Substitutions in an antibody Fv designed against a YbaB/EbfC family protein

The target was a YbaB/EbfC family nucleoid-associated protein from Micromonosporaceae, with the sequence: MATATDAMSDRIQELRVTVADGNGLVEVTIDSVGALVDLRLGQRVQRVAPDVVARTIMTTIALAKRQLADHAQEIIGDTLGTDSPAARAIAERVGQQLRDADPAAGDQGEQYGR

The site combined strands and their adjoining loops with the face of a helix. The binder was an antibody Fv, starting from: VH: QVQLQESGPGLVKPSETLSLTCTVSGGSISIYYWSWIRQPPGKGLEWIGYINSGGLANYNPSLKSRVTISVDTSKKQFSLKLSSVTAADTAVYYCARLNNYTDSFAFDIWGQGTMVTVSS VL: QSALTQPASVSGSPGQSITISCTGTSSDVEDLDYVSWYQQHPGKAPKFMIYDVSKRASGVSNRFSGSKSGNTASLTISGLQAEDEADYYCSSKLPLTLIAFGGGTKLTVL

Structure prediction before any mutation:
């Protein structure tokens, strides 16, 4: 039990994801705590307004963090079972940690008041 | 445990659109990239493109003008459309899972492939 | 023209070691560190063998090993067996998350 939990924690801590924007502008790599560990720009950025490049970077980072949270949830479910209350609680905490590390995702115009 | 299966017509006429579907079973489609790769008879593998469950796609630049990949998460399927086909598009078409996380960036699960012939 | 170059064929005798190379036509291979290898027998789908340059897929014999030096990745098969006769493909991540395959190498076991 403790050894499986230690292995799960190690897998999640080592987790990284690389995402491109699909339009030849941006590629980002995010680590398990939501830090941007690599950023690459394509040559097409020279033909696009700087505001568009900046928005694309922020959007791609948000997508990468979401994908990383989803993958961490799968690792937790594989280790502890998808119906385990402990697995759901851990997955919720990890997902929130990644969202808390992404202010752009929280600032995307929360619209629940409508 | 995860399995991929290609389906679609084996014969397509020149200038028409090649359309294939890949069904994902035994696992989730919500993460990873879902990819199409082809192999003309007697030749090598050529990456066509991939898509994630949110619809973010990336394509081989040499094919990008003719290719569309789409995903239907409710059916656990993703598809390939290749327009304006010629005899050069005759190939075995594979769907494959691309693991874009951490130590991988590799096609770790493959379908069995389906032959598509472009002929009058 | 593939971004990754492989020899068209290599050959060896049973029990020997052979190496198949995969060379980037730019510095992209070295920057990516995500080289993978696939084995394909005639009429079959490719089989996932090696990822991240040197890590073996589950169930793959330790006779298969991968390495990289500069912009050239290598697949080494030791203790060559008749069943190893197949086509071998390398693949690499390119910038902006594009993908390339090498042209493939036919391994003949003499």
């Amino acid at each position: 039990m403790a050894t499986a939990t230690d292995a799960m924690s190690d897998r999640i801590q080592e987790l990284r994801v690389t995402v491109a924007d699909g339009n030849g502008l941006v590629e980002v790599t995010i680590d398990s705590v939501g830090a941007l560990v690599d950023l690459r720009l394509g040559q097409r950025v020279q033909r696009v307004a700087p505001d568009v490049v900046a928005r694309t970077i922020m959007t791609t980072i948000a997508l990468a963090k979401r994908q990383l949270a989803d993958h961490a949830q799968e690792i937790i479910g594989d280790t502890l079972g998808t119906d385990s209350p402990a697995a759901r609680a851990i997955a919720e905490r990890v997902g929130q940690q990644l969202r808390d590390a992404d202010p752009a995702a929280g600032d995307q115009g929360e619209q629940y008041g409508r | 445990q995860v399995q991929l299966q290609e389906s679609g017509p084996g014969l397509v006429k020149p200038s028409e659109t090649l359309s294939l579907t890949c069904t994902v079973s035994g696992g989730s489609i919500s993460i990873y990239y879902w990819s199409w790769i082809r192999q003309p008879p007697g030749k090598g593998l050529e990456w066509i493109g991939y898509i994630n469950s949110g619809g973010l796609a990336n394509y081989n630049p040499s094919l990008k003008s003719r290719v569309t990949i789409s995903v239907d998460t409710s059916k656990k399927q993703f598809s390939l459309k290749l327009s304006s086909v010629t005899a050069a598009d005759t190939a075995v078409y594979y769907c494959a899972r691309l693991n874009n996380y951490t130590d991988s960036f590799a096609f770790d699960i493959w379908g069995q492939g389906t032959m598509v012939t472009v002929s009058s | 023209q593939s971004a990754l170059t492989q020899p068209a064929s290599v050959s060896g005798s049973p029990g020997q070691s052979i190496t198949i190379s995969c060379t980037g036509t730019s510095s992209d291979v070295e920057d990516l560190d995500y080289v993978s290898w696939y084995q394909q027998h005639p009429g079959k789908a490719p089989k996932f063998m090696i990822y991240d340059v040197s890590k073996r897929a589950s169930g793959v014999s330790n006779r298969f090993s991968g390495s990289k030096s500069g912009n050239t990745a290598s697949l080494t098969i030791s203790g060559l067996q008749a069943e190893d006769e197949a086509d071998y493909y390398c693949s690499s991540k390119l910038p902006l998350t594009l993908i390339a395959f090498g042209g493939g190498t036919k391994l003949t076991v003499l």

Heavy- and light-chain residues carry the prefixes H: and L:, target residues carry none, and numbering is sequential along each chain. All structures and outcomes were computed rather than measured, so experiments might show otherwise. Each mutant was built from and compared with the best design so far, termed the baseline.

In the starting model, H:N100 and H:T102 of CDR-H3 hydrogen-bonded to the target backbone at T18 and R16, respectively. Between them, H:Y101 lay against L15, V17 and H71 and bonded to the backbone of Q67. In CDR-H1, H:I31 and H:Y32 rested on the helix around H71. CDR-L3 engaged the strand residue E27 through a salt bridge from L:K93 and hydrogen bonds from L:L96 and L:T97.

L:P95R, in CDR-L3, ranked about the same as the starting design and was not kept. The proline had only grazed E27, and the arginine only grazed Q43. The backbone hydrogen bonds from L:L96 and L:T97 to E27 were lost while H:L56 gained contact with G22, changes that may have offset each other.

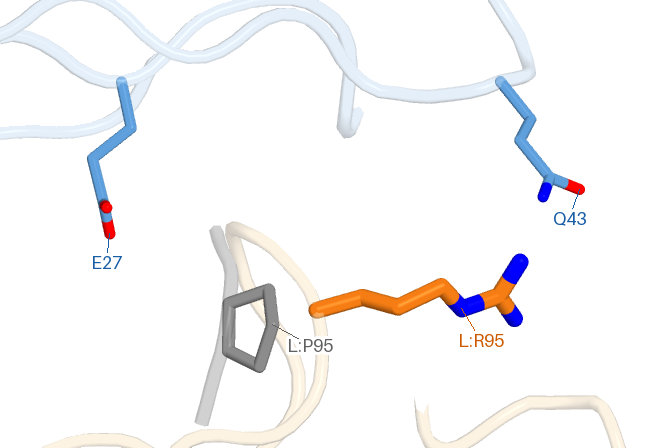
L:P95R near E27 and Q43, with the old side chain in gray, the new one in orange and target residues in blue. Each close-up shows one of several predicted models, with close polar atoms joined by dashes; the discussion ignores those that don't recur across predictions.

The neighbouring substitution L:L96N was predicted to bind far worse. The leucine had covered G24, V26 and G42, and the mutant could not be placed reliably on the target. Glycines and a valine offer a polar amide no side-chain partners, so the loss of nonpolar contact was a plausible cause.

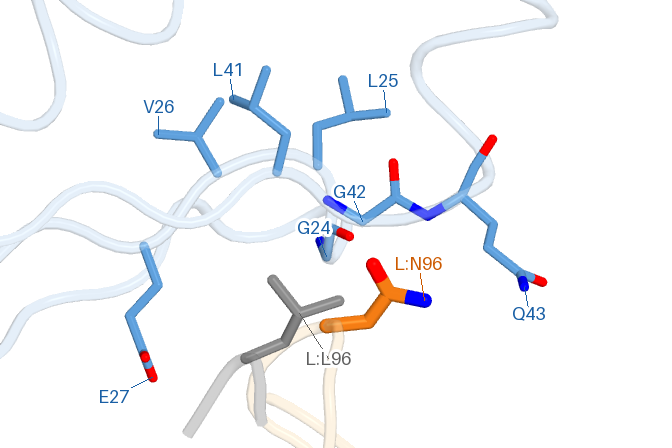
L:L96N beside G24 to E27 and L41 to Q43.

The double mutant H:Y33K with H:Y101I came out far behind in the prediction. H:Y33, in CDR-H1, had made only marginal contact with T18 to A20 and Q67, whereas H:Y101 had spanned strand and helix. No dependable binding geometry emerged. Either the added charge or the loss of the bridging ring could have been responsible.

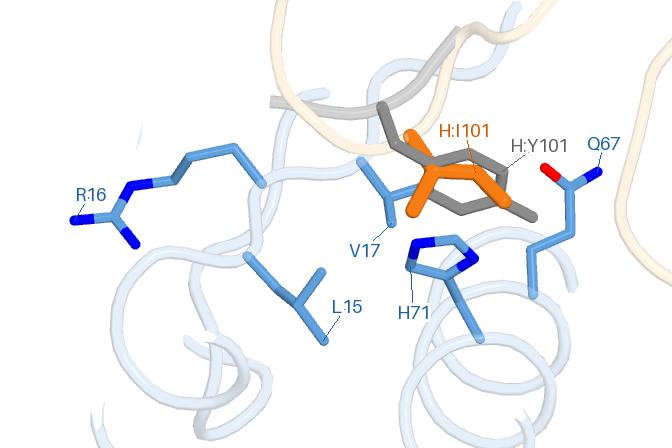
H:Y101I with L15, R16, V17, Q67 and H71.

H:L56A together with L:L96I ranked better, and both entered the baseline. In CDR-H2, H:L56 had skimmed V19 to D21 and L63, while the alanine just reached G22. L:I96 kept contact with G24 and G42 but exchanged V26 and the backbone bond to E27 for packing against R40 and L41. Elsewhere, H:Y33 and H:N58 gained hydrogen bonds to the backbone of A20 and D21, respectively, H:Y101 settled against Q67, and H:I31 left E74. The Fv may have seated more closely, although neither substitution was tested alone.

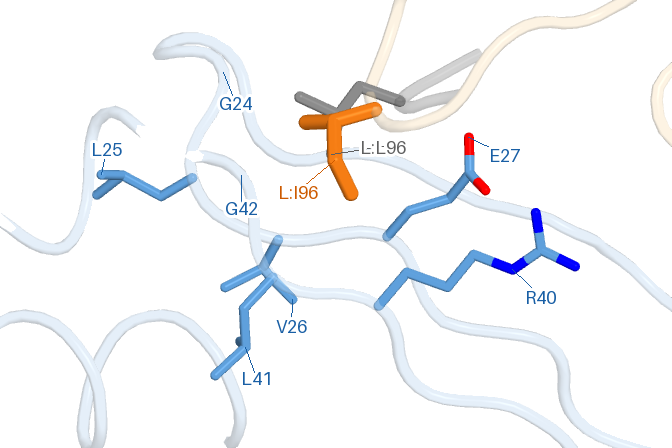
L:L96I beside G24 to E27 and R40 to G42.

L:I96G was inferior by the score. The isoleucine's packing against G24, R40, L41 and G42 dwindled to faint contact with the glycines. Like the asparagine result, this suggested that the patch favored a substantial nonpolar side chain.

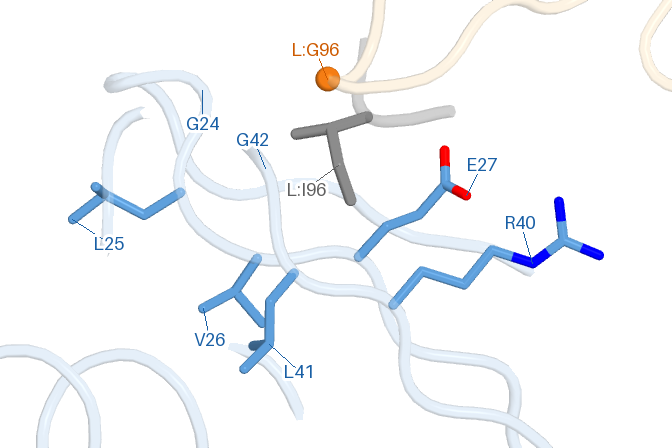
L:I96G beside G24 to E27 and R40 to G42.

H:Y32N was predicted to be very harmful. The tyrosine had leaned on H71, whereas the shorter asparagine held no stable contact, and a baseline salt bridge between L:D33 of CDR-L1 and R40 also disappeared. Aromatic packing on the histidine may therefore have helped to orient the whole Fv.

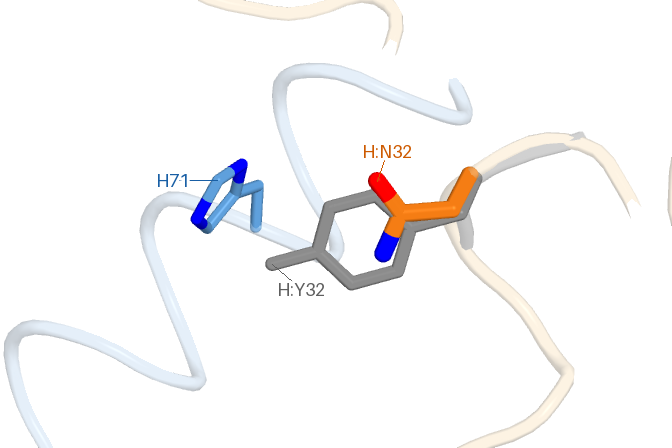
H:Y32N next to H71.

Combining H:N100S with H:Y101N gave a mutant that ranked far worse. In the baseline, H:N100 bonded to the T18 backbone, partly through its own main chain, and H:Y101 lay against V17, Q67 and H71. The mutant had no well-defined placement. The smaller side chains probably could not sustain this arrangement, but their effects were not separable.

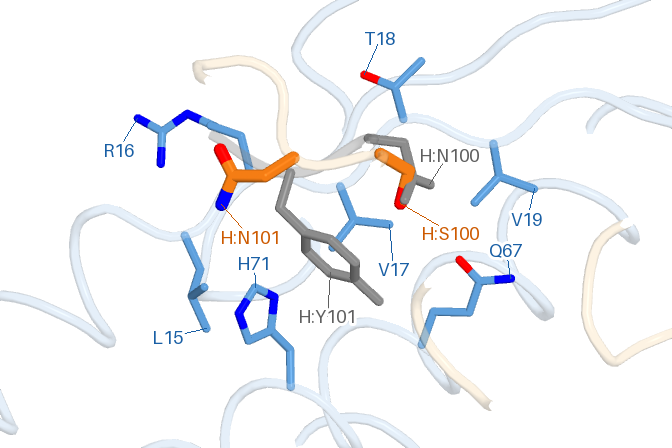
H:N100S and H:Y101N with L15 to V19, Q67 and H71.

H:N100Y alone was predicted to bind far worse. The asparagine's hydrogen bonding to T18 gave way to a complex that could not be modelled with confidence. This showed that the position was sensitive in its own right, perhaps because a bulky ring could not fit so close to the strand.

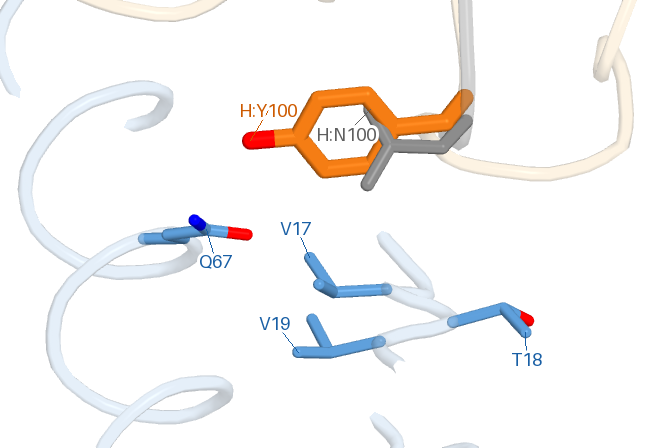
H:N100Y with V17, T18, V19 and Q67.

H:Y33F with H:Y101H came out behind in the prediction. Lacking the hydroxyl, H:F33 lost the bond to the A20 backbone and rested on V19. H:H101 still contacted V17, Q67 and H71, but bonded to H71 instead of the Q67 backbone. The contacts of H:Y32 with H71 and H:N58 with D21 were lost, while H:I31 regained E74 and H:N100 bonded to Q67. Retaining rings was not enough, which suggested that at least one of the tyrosine hydroxyls mattered.

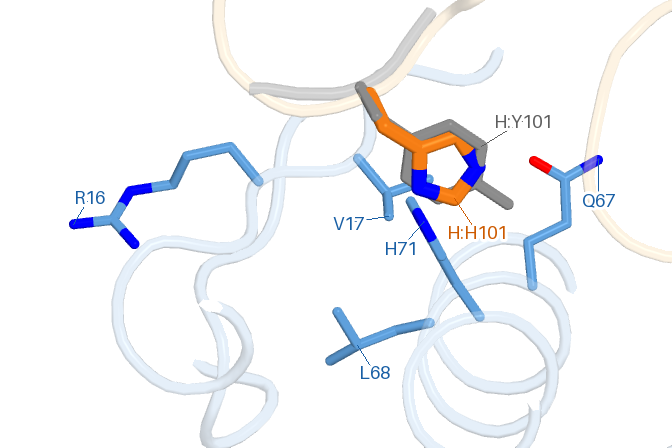
H:Y101H with R16, V17, Q67, L68 and H71.

The pair L:K93F and L:I96T was far inferior by the score. The lysine had formed a salt bridge with E27, despite lying near the like-charged R40, and the isoleucine had covered G24 and R40 to G42. The mutant's position on the target was uncertain. Removal of the charge, reduction of the nonpolar surface, or both may have undermined CDR-L3.

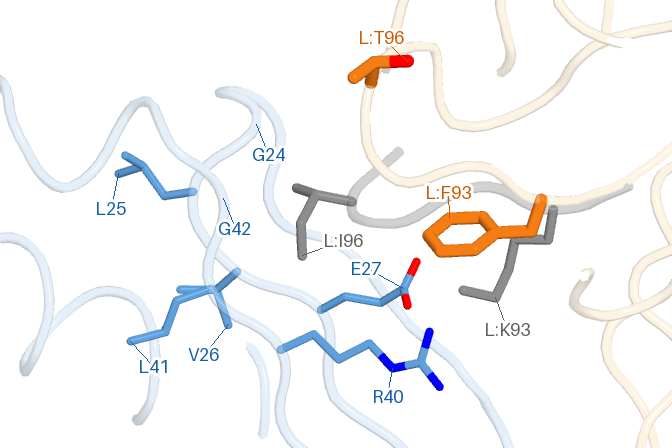
L:K93F and L:I96T, superimposed on the baseline pose, with G24 to E27 and R40 to G42.

H:N100P with H:F105L ranked far worse. Both original residues had engaged T18, the asparagine by hydrogen bonding and the phenylalanine by packing, and no reliable complex was obtained without them. Proline lacks a backbone NH and restricts loop shape, which could have disrupted pairing with the strand, although the leucine may also have contributed.

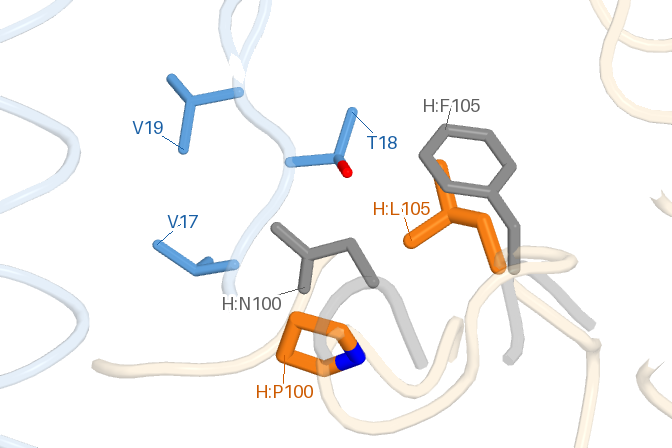
H:N100P and H:F105L, superimposed on the baseline pose, with V17, T18 and V19.

H:G54E, in CDR-H2, was predicted to be helpful and was carried forward. The glycine had made no lasting contact, whereas the glutamate lay against L63 and formed a salt bridge with R66. Its methylene groups and carboxylate appeared to match these adjacent nonpolar and basic helix residues, outweighing the loss of the bond from H:N58 to D21.

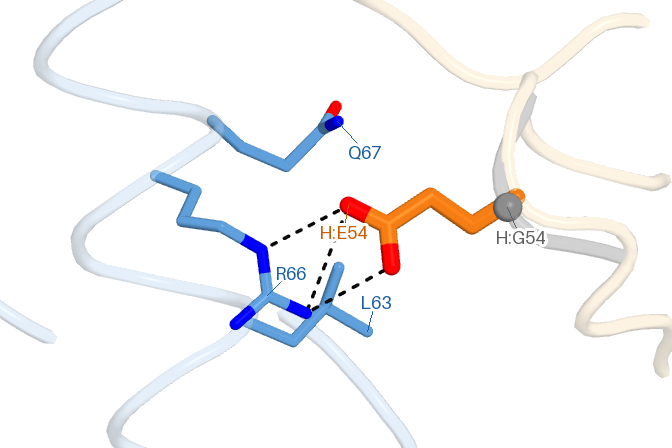
H:G54E with L63, R66 and Q67.

L:T97S came out ahead in the prediction and joined the baseline. The threonine had pressed against A20 and E27, with a backbone hydrogen bond to the latter. Serine kept that bond and replaced the packing with a side-chain hydrogen bond to E27. Removing the methyl group may have let the hydroxyl orient more easily, although threonine had made such a bond in the starting design.

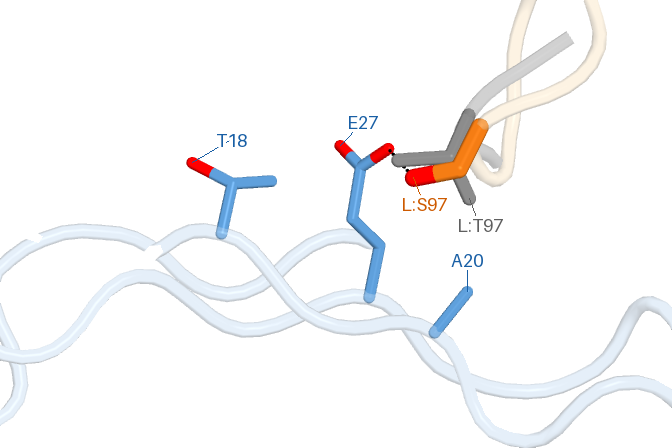
L:T97S with T18, A20 and E27.

H:N99Y, in CDR-H3, was predicted to bind worse. The asparagine had no persistent target contact, while the tyrosine both packed against and hydrogen-bonded to H71. H:Y32 also gained a bond to E74, but the backbone of H:S30 lost one to Q67. These changes, mostly gains, did not readily explain the result.

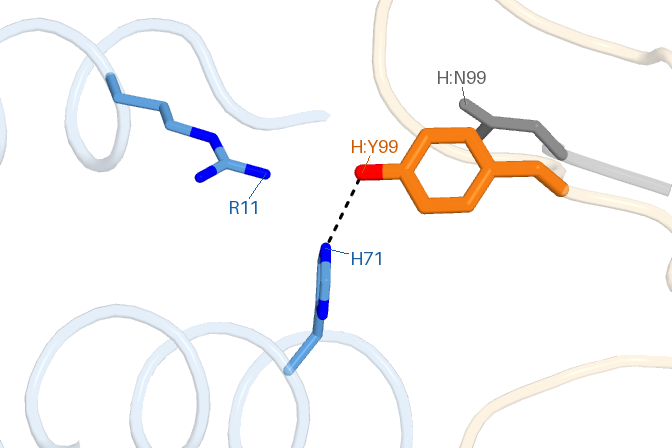
H:N99Y with R11 and H71.

H:E54I ranked worse than the baseline. Isoleucine preserved the contact with L63 but could not pair with R66, and the hydrogen bonds from H:S30 to Q67 and H:Y33 to A20 were lost. Since glutamate outranked both glycine and isoleucine, its advantage probably depended on its charge.

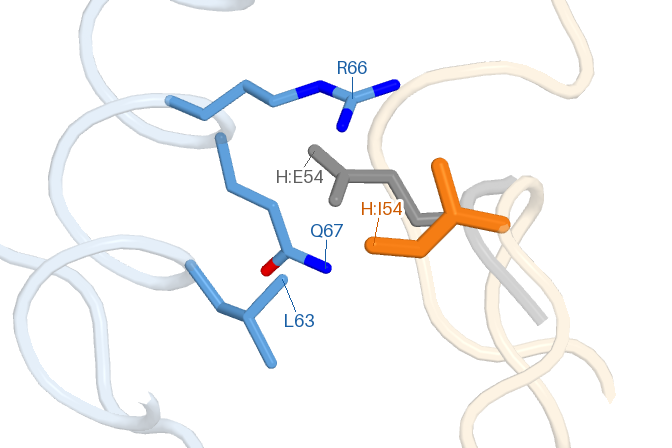
H:E54I with L63, R66 and Q67.

H:N52E combined with H:F105H came out far behind in the prediction. The asparagine, in CDR-H2, had only brushed L63 and Q67, while the phenylalanine had rested on T18. The mutant adopted no clear orientation on the target. A longer, charged side chain near L63 or a more polar ring over T18 may have been unfavorable, but the two effects could not be told apart.

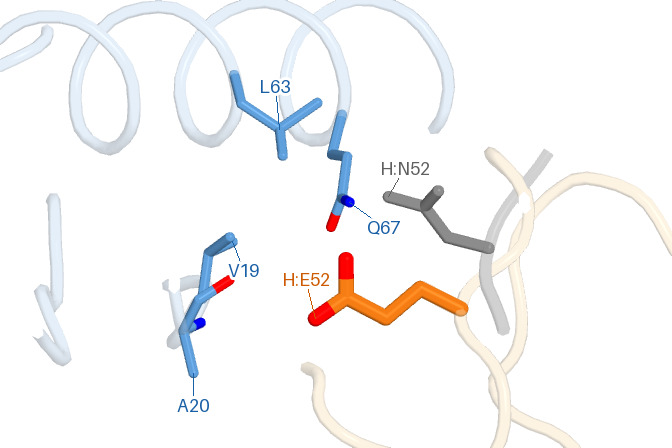
H:N52E with V19, A20, L63 and Q67.

The best design overall carried H:G54E, H:L56A, L:L96I and L:T97S. It ranked far better than the starting design, and its interface was predicted with moderate confidence. Its sequence was: VH: QVQLQESGPGLVKPSETLSLTCTVSGGSISIYYWSWIRQPPGKGLEWIGYINSEGAANYNPSLKSRVTISVDTSKKQFSLKLSSVTAADTAVYYCARLNNYTDSFAFDIWGQGTMVTVSS VL: QSALTQPASVSGSPGQSITISCTGTSSDVEDLDYVSWYQQHPGKAPKFMIYDVSKRASGVSNRFSGSKSGNTASLTISGLQAEDEADYYCSSKLPISLIAFGGGTKLTVL

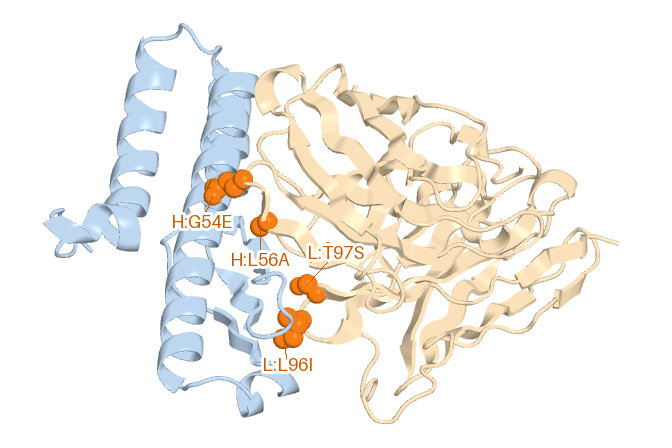
The final complex, with the target in pale blue, the binder in pale orange and side chains that differ from the start as orange spheres.

Taken together, the predictions favored a CDR-H3 that paired with the target backbone at R16 and T18, with a compact asparagine at H:100 and a tyrosine at H:101 bridging strand and helix. On the helix, they favored an aromatic residue at H:32, although its H71 contact was not evident in the final model, and an acidic side chain at H:54 that reached across L63 to R66. In CDR-L3, they favored a sizeable aliphatic residue at L:96 over G24 and G42, and a small hydroxyl-bearing residue at L:97 for E27. Support for H:Y33, H:N52, H:A56, H:Y101, H:F105 and the basic L:K93 was less direct, as these positions were varied only in pairs. The predictions disfavored a bulky ring at H:99 or H:100, asparagine at H:32, asparagine or glycine at L:96, and loss of the charge at H:54, and added contacts alone did not ensure a better rank.